Variants of a minibinder against a Thioalkalivibrio acetyltransferase

The target is a GCN5 family acetyltransferase from Thioalkalivibrio.

Target sequence: MPMTKSTESLRPARPGDLDTINHLVAEAIEDWPLPERVRRLALPAYRYTEADLMFLEVTVLERAGEVVGVAAWETAEPRELPEGAADGLLLHGLYVGRADRGQGVGRQLVEACRSAAHEAGVAGVLVKAQASAASFFATMGFVPVPVRDRDRDYEQRYWLPSLPSGGGGN

Starting minibinder sequence: MTFVIAHIYATDKDGSKFVRIIPAYVDYDPDNEEDTHKSIVKELLKRYLGLDADDLTLNYLVIIID

This is the structural model for those sequences.
């Protein structure tokens, strides 16, 4: 059995991953197009804790024993969903290590969320993304959700239908 | 209008749990005693989720960026 191949795996996050996960989050925030003071002050609000692991489905991509990306999702509230969608998952966060970007990590994590939506029998995946991330989600097939109420709708919502089931199963 | 980021853990009366991280602009006057972190969380839950905070058990962190 050759041992020279790198291994990749998607798996649930564990409490021992939190330091690495939060390093990925901090790296991502450093790159946001915001003033440095705002980025520094925002960081505590985006940290994941053990409580988040109890509340969210948190999945990591592990490559050669290192966590290189993380996605977190949960059930969306009906108010958040596009018109006509009865249910869905909210992709809560998506973070890829700076050194590992452009290598399909984010795509694999989004596909894991879409697969979870299919397995759960829900209509799709909702993301609330900054405009700077919109092109990535568009390449994955996400479409913008129209704003129905400017006072109550988050403006930058994007939707990806779950994979079709065959005909009558769902 | 004040920029805030709220990280909210909620449990409803049925025991269902959710988390939201909500960046938003809100009306917040630090000199008004009625403007608190809890009042911010209540407003955000109603605005974006259509939920009444009084029906939920909440834990939260609110960052105010002025």
């Amino acid at each position: 059995m050759p041992m020279t191949k790198s291994t990749e795996s998607l798996r649930p996050a564990r409490p021992g991953d939190l330091d690495t996960i939060n390093h990925l989050v901090a790296e991502a925030i450093e790159d946001w197009p915001l003033p440095e003071r705002v980025r520094r002050l925002a960081l505590p609000a985006y940290r994941y804790t053990e409580a988040d692991l109890m509340f969210l489905e948190v999945t990591v991509l592990e490559r050669a024993g290192e966590v290189v990306g993380v996605a977190a999702w949960e059930t969306a509230e009906p108010r958040e969903l596009p018109e006509g969608a009865a249910d869905g998952l909210l992709l809560h966060g998506l973070y890829v290590g700076r050194a590992d970007r452009g290598q399909g990590v984010g795509r694999q994590l989004v596909e894991a969320c879409r697969s979870a939506a299919h397995e759960a029998g829900v209509a799709g995946v909702l993301v609330k993304a900054q405009a700077s991330a919109a092109s990535f989600f568009a390449t994955m097939g996400f479409v913008p959700v129209p704003v129905r109420d400017r006072d109550r709708d988050y403006e930058q919502r994007y939707w990806l239908p779950s994979l079709p089931s065959g005909g009558g199963g769902n | 209008m004040t920029f805030v980021i709220a990280h909210i853990y909620a449990t409803d009366k049925d025991g269902s749990k959710f988390v939201r991280i909500i960046p938003a602009y809100v009306d917040y006057d630090p000199d008004n005693e009625e403007d608190t972190h809890k009042s911010i969380v209540k407003e955000l839950l109603k605005r974006y989720l259509g939920l009444d905070a009084d029906d939920l058990t909440l834990n939260y962190l609110v960052i105010i960026i002025d």

All structures and binding outcomes here are computed predictions, not experimental measurements.

Variant 1 applies H7K and L49D to the starting design, the initial reference, and is predicted to bind much more weakly. In the reference, binder H7 hydrogen-bonds to target D52 and the backbone of A45, while binder L49, in the helix, rests against target E77 and E80. The variant cannot be placed reliably on the target. An aspartate beside those glutamates may be repelled, but the effects of the two changes are not separated.

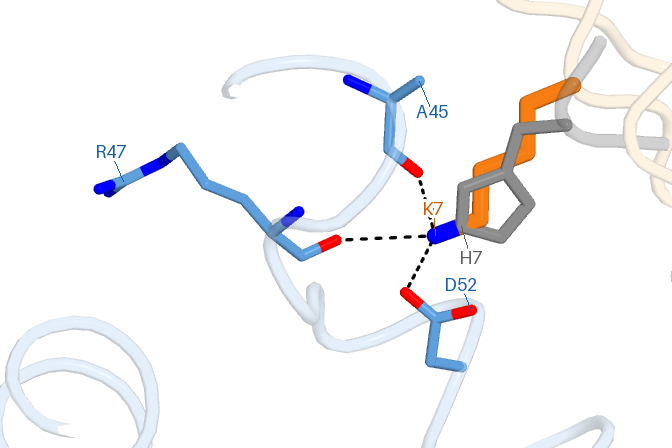
Binder change H7K with target A45, R47 and D52, showing the old side chain in gray, the new one in orange and target residues in blue. In every panel, a dashed line is a polar contact in that particular model; the text follows the consensus of the predictions, so the two can differ.

Variant 2 carries Y9H alone and is predicted to bind more tightly. On the binder's first strand, Y9 hydrogen-bonds to target T49 and D52 and lies against A51, D52 and F55. Histidine keeps the bond to D52 and the packing with A51 and F55, but gives up T49. The smaller polar ring may fit more comfortably, although the contacts alone do not explain the gain. This variant becomes the reference.

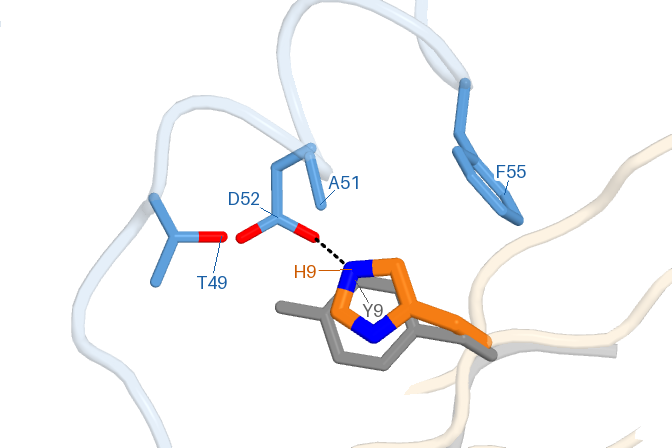
Binder change Y9H with target T49, A51, D52 and F55.

Variant 3 combines I5V and I22E, and weaker binding is predicted. Binder I5, on the first strand, covers target A42, A45 and Y46, and the shorter valine no longer reaches A42. On the second strand, binder I22 only grazes target Y154, whereas glutamate forms a salt bridge with target K128 but also approaches the like charge of E80. Binder D66 loses its backbone hydrogen bond to target R37 as well. Reduced packing, repulsion or both may outweigh the new salt bridge.

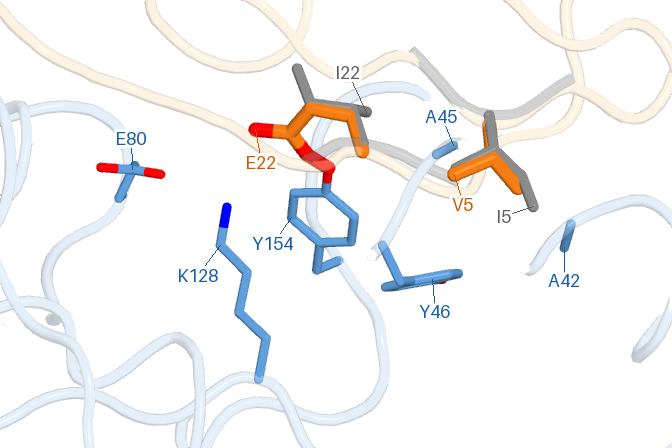
Binder changes I5V and I22E with target A42, A45, Y46, E80, K128 and Y154.

In variant 4, V19H and Y48E together are predicted to be severely damaging. Binder V19, on the second strand, sits against target F55 and L56 and hydrogen-bonds through its backbone to E74. Binder Y48, in the helix, lies against target R152 and Y154. No dependable model of the complex emerges, so a polar ring at the hydrophobic valine site and the loss of aromatic packing both remain possible causes.

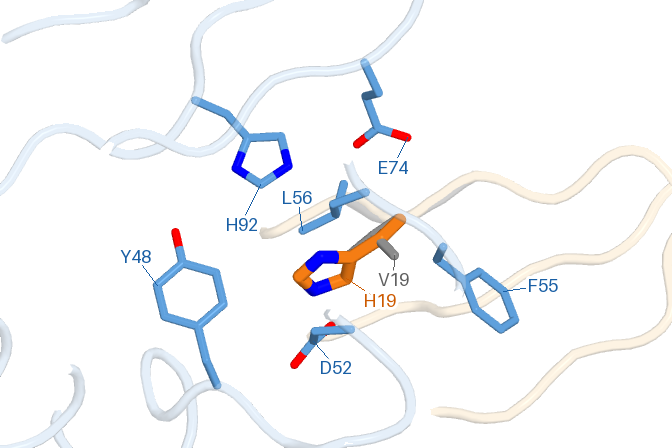
Binder change V19H, overlaid on the reference pose, with target Y48, D52, F55, L56, E74 and H92.

Variant 5, with I5T and D66N, is predicted to bind far more weakly. Threonine brings a hydroxyl to the site where binder I5 meets target A42, A45 and Y46. Asparagine removes the side-chain charge of the binder's terminal D66, which in the reference has a salt bridge and a backbone hydrogen bond to target R37. Either could be costly, and the variant's placement is too uncertain to tell which.

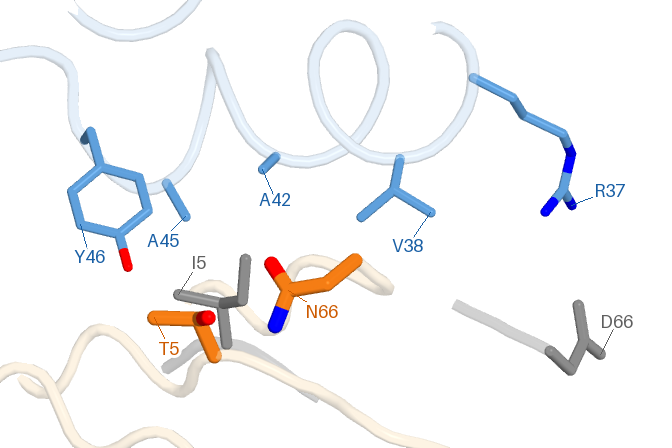
Binder changes I5T and D66N, overlaid on the reference pose, with target R37, V38, A42, A45 and Y46.

Variant 6 introduces A10W and I63W, a pair predicted to be highly damaging. Binder A10, on the first strand, only brushes target F55, and binder I63, on the third, contacts target A45. The tryptophans may be too bulky for the sheet to lie against the target, though there is no trustworthy bound structure to confirm this.

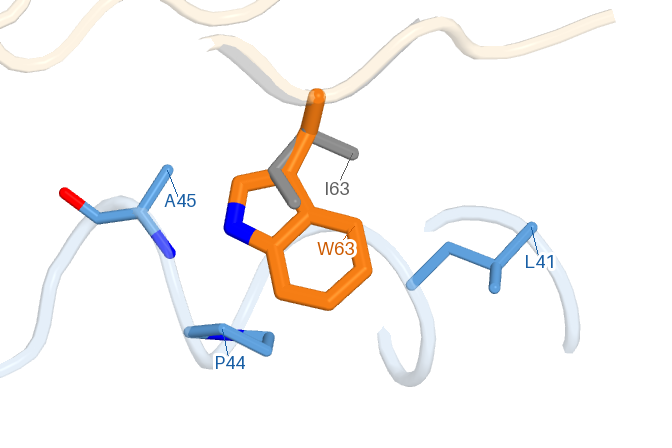
Binder change I63W, overlaid on the reference pose, with target L41, P44 and A45.

Variant 7 makes the single change R20Y and is predicted to bind much more weakly. From the second strand, binder R20 forms salt bridges with target E74 and E80, hydrogen-bonds to the backbone of T75 and rests on L90, despite the nearby positive charge of K128. Tyrosine exchanges all of this for a hydrogen bond and packing with target E77. Binder V19 and I21 gain contact with target H92, while binder L51 loses E77. The large loss suggests that this acidic site favors a long, positively charged side chain.

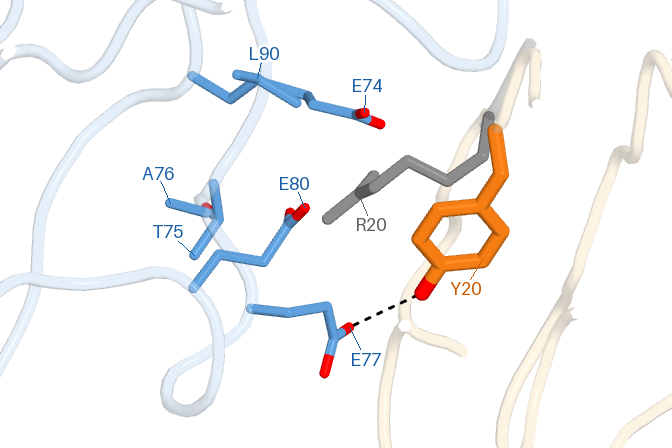
Binder change R20Y with target E74, T75, A76, E77, E80 and L90.

For variant 8, which pairs V19Y with I22L, far weaker binding is predicted. Tyrosine puts a large ring where binder V19 fits against target F55 and L56, and leucine reshapes a side chain that hardly reaches target Y154. The new contacts cannot be established. Since variant 4 also places a ring at binder position 19, crowding there is a plausible shared cause, but neither variant isolates it.

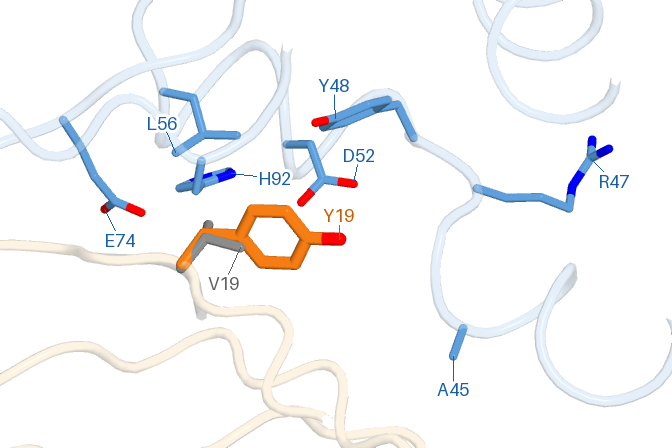
Binder change V19Y, overlaid on the reference pose, with target A45, R47, Y48, D52, L56, E74 and H92.

Variant 9 contains only I5F, which is predicted to be severely damaging. Phenylalanine contacts target A42, A45 and Y46, just as isoleucine does, so no lost partner accounts for the result. The rigid ring may sit less well against this helical surface. Alongside the valine and threonine variants, this suggests that binder position 5 depends on shape as well as hydrophobicity.

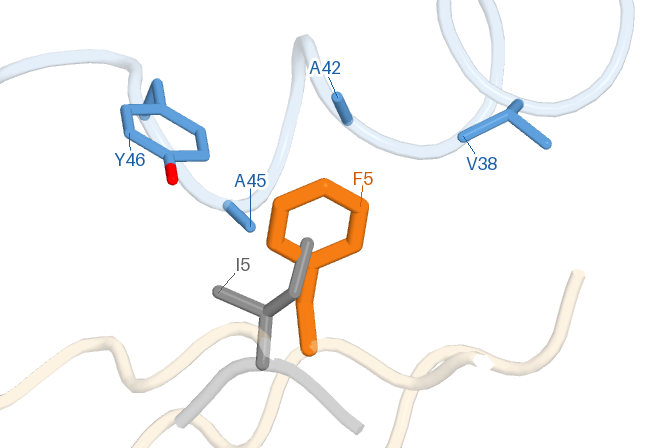
Binder change I5F with target V38, A42, A45 and Y46.

With H7I, variant 10 is predicted to bind much more weakly. The isoleucine side chain cannot reproduce the hydrogen bonds from binder H7 to target D52 and the A45 backbone, and the variant finds no well-defined position on the target. A reasonable inference is that these polar groups need a hydrogen-bonding partner when the binder covers them.

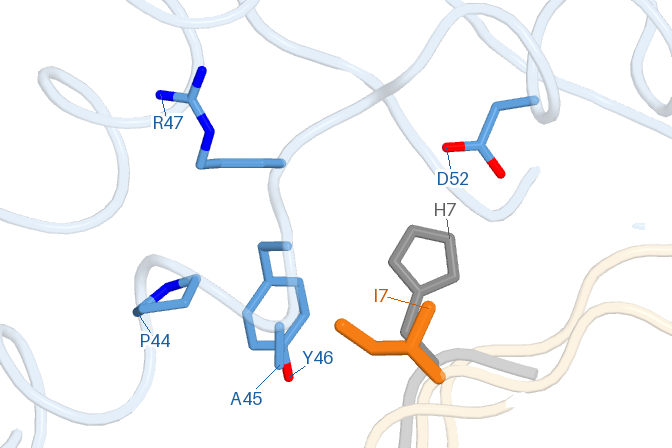
Binder change H7I, overlaid on the reference pose, with target P44, A45, Y46, R47 and D52.

Variant 11 alters the third strand with L61M and I63F and is predicted to bind more weakly. Binder L61 rests on target P44, whereas methionine makes no consistent contact. At binder position 63, phenylalanine keeps target A45 and adds P44. The ring apparently does not make up for the lost leucine packing, although either change could be responsible.

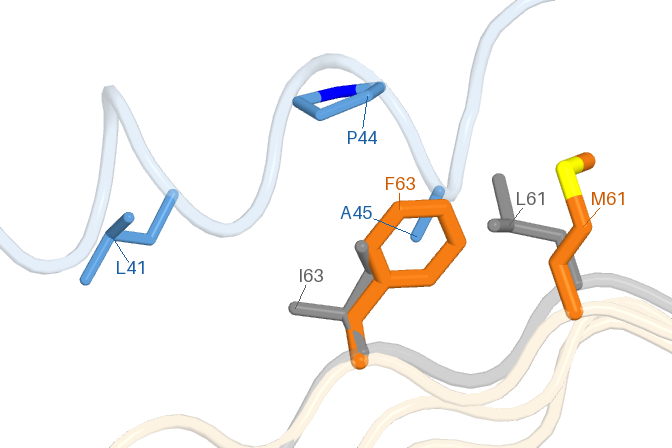
Binder changes I63F and L61M with target L41, P44 and A45.

Variant 12 brings together H7K and D12K, and tighter binding is predicted. Binder K7 replaces the histidine's hydrogen bonds with a salt bridge to target D52, a hydrogen bond to the backbone of target R47 and packing against A45. Further along the first strand, binder D12 has no stable partner, but K12 forms a salt bridge with target E77. Binder I63 also gains target L41, A42 and P44, while binder Y48 loses target Y154 and binder L51 loses target E77. Both lysines plausibly help by complementing acidic residues, and neither can be credited alone. The result also points to L49D as the likelier problem in variant 1. Both changes join Y9H in the new reference.

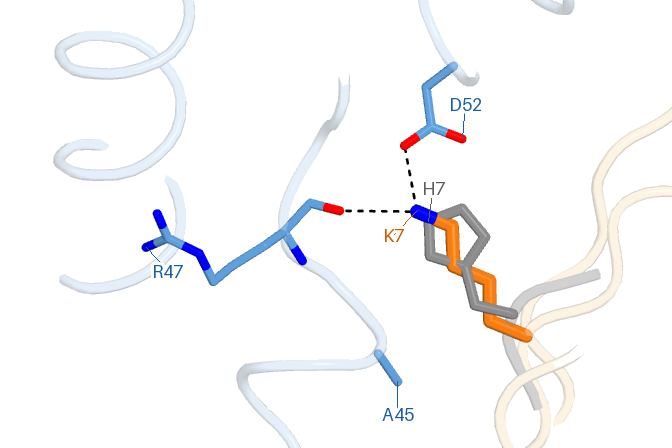
Binder change H7K with target A45, R47 and D52.

In variant 13, the helix change K46E is predicted to be tolerated, with binding about equal to the reference. Binder K46 makes only marginal contact with target R152, while glutamate forms a salt bridge and a backbone hydrogen bond with it. The backbone of binder R47 also bonds to R152. These additions bring no clear benefit, perhaps because that target loop is mobile, and the change is not kept.

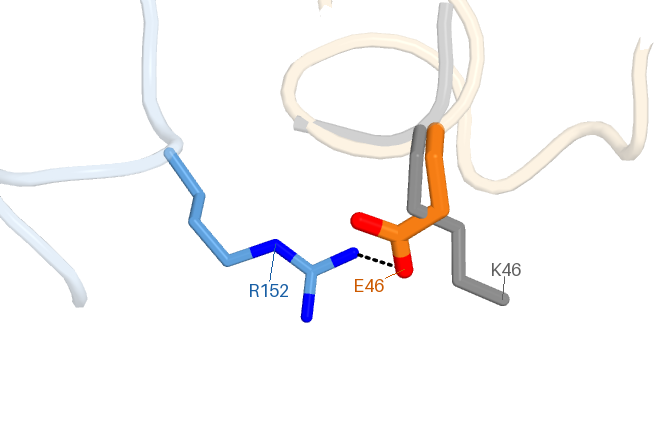
Binder change K46E with target R152.

Variant 14 carries K7W and L49Y and is predicted to bind far more weakly. Tryptophan removes the charge that pairs binder K7 with target D52, and tyrosine adds bulk where binder L49 meets target E77 and E80. With no credible bound arrangement to inspect, the lost salt bridge and crowding at either site are all possible explanations.

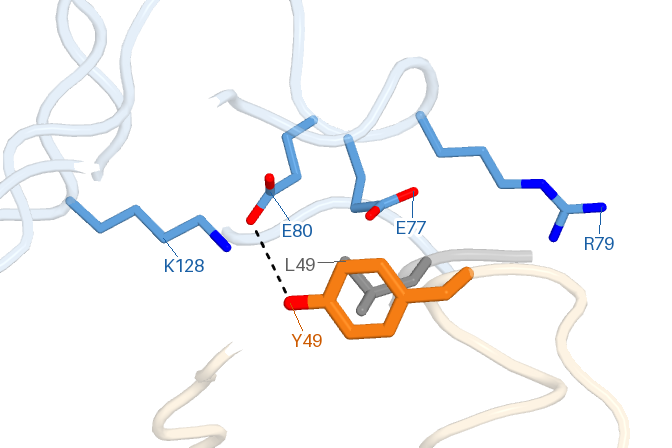
Binder change L49Y with target E77, R79, E80 and K128.

Variant 15 has D66N on its own, and predicted binding is essentially unchanged. In the present reference, binder D66 only skims target R37, and asparagine makes a backbone hydrogen bond to it. This makes I5T the likelier cause of the loss in variant 5, with the caveat that D66 has a salt bridge to lose in that earlier reference. The change is not carried forward.

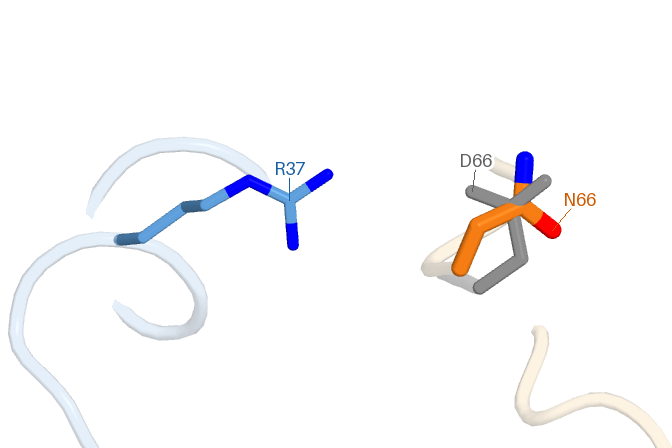
Binder change D66N with target R37.

The changes in variant 16, Y48D and N59T, are predicted to be neutral overall. Binder position 48 gives up packing against target R152, makes a backbone hydrogen bond to target R148 and comes near the like charge of D153. Binder position 59, on the third strand, has no lasting contact before or after. Binder M1, F3 and P23 newly touch target R152, Y154 and E155, respectively, which may compensate for the missing ring. Tolerance of an acid here suggests that V19H matters more than Y48E in variant 4. The reference stands.

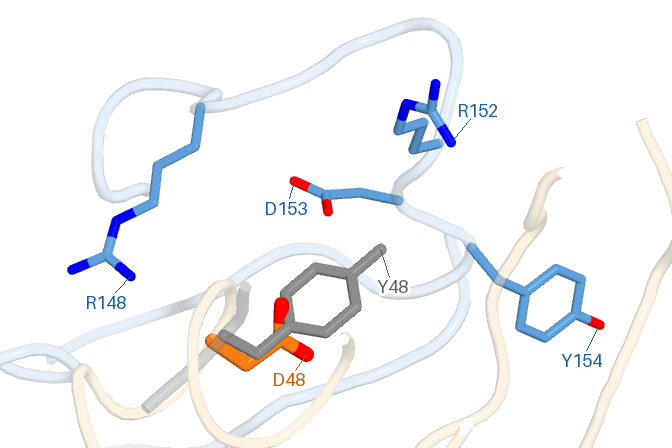
Binder change Y48D with target R148, R152, D153 and Y154.

Variant 17, with R47Q in the helix, is predicted to bind about as tightly as the reference. Binder R47 lies against target R152. Glutamine instead hydrogen-bonds through its own backbone to target R79 and also bonds to the backbone of target D151. The exchange appears to be an even one, and it is not retained.

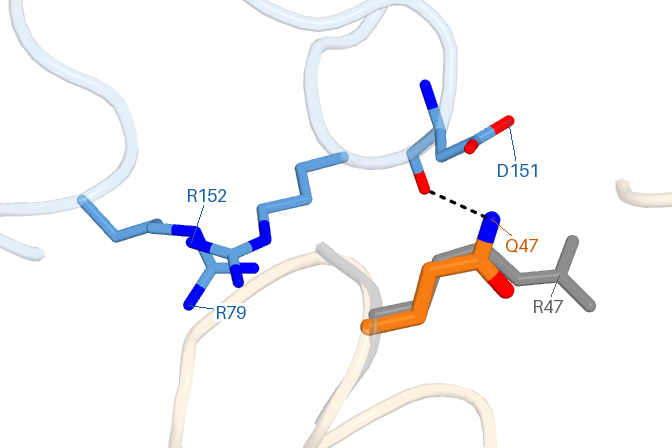
Binder change R47Q with target R79, D151 and R152.

Variant 18 combines K17L and L49K, which together are predicted to be highly damaging. Binder K17, on the second strand, lies against target F55, and binder L49 against target E77 and E80. Leucine beside an aromatic ring and lysine beside glutamates both look chemically reasonable, yet no reliable complex is obtained, and the reference contacts do not explain why. Leucine's shape may matter more than charge at binder position 49, but K17L could also be responsible.

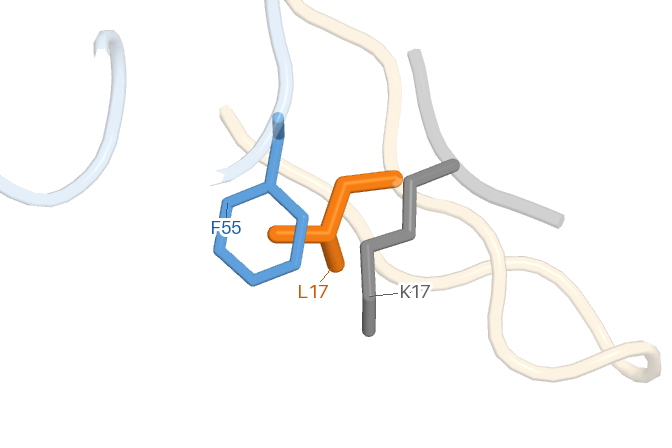
Binder change K17L with target F55.

The best design overall is variant 12, which carries H7K, Y9H and D12K. It is predicted to bind much more tightly than the starting design, and its interface is modelled with confidence.

Final sequence: MTFVIAKIHATKKDGSKFVRIIPAYVDYDPDNEEDTHKSIVKELLKRYLGLDADDLTLNYLVIIID

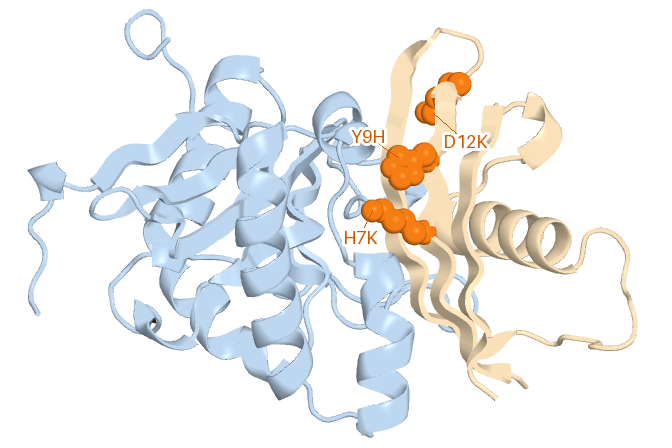
The whole final complex, with the target in pale blue, the binder in pale orange and the side chains that differ from the start as orange spheres.

Against this target, the predictions favor a sheet that offers positive charges and hydrogen bonds to the acidic residues. Binder R20 pairs with target E74 and E80, binder K7 with target D52, and binder K12 with target E77, although the lysines are supported only as a pair. At binder position 9, histidine is favored over tyrosine for bonding to target D52 while resting on F55.

For packing, the predictions favor aliphatic side chains of moderate size: isoleucine at binder position 5 against target A42 and Y46, valine at 19 against target F55 and L56, and leucine at 49 against target E77 and E80. Binder L61, I63 and I65 extend this packing along the target's helical surface from V38 to A45, though I65 is never varied. Binder positions 46, 47, 48, 59 and 66 accept the substitutions in variants 13 and 15 to 17 with no predicted gain, even where new polar contacts form.

The clearest changes to avoid are I5F, H7I and R20Y, each predicted to be severely damaging alone. On the less direct evidence of paired changes, the predictions also disfavor smaller or polar residues at binder position 5, tryptophan at 7, rings at 19 and 63, and charged or aromatic replacements for L49.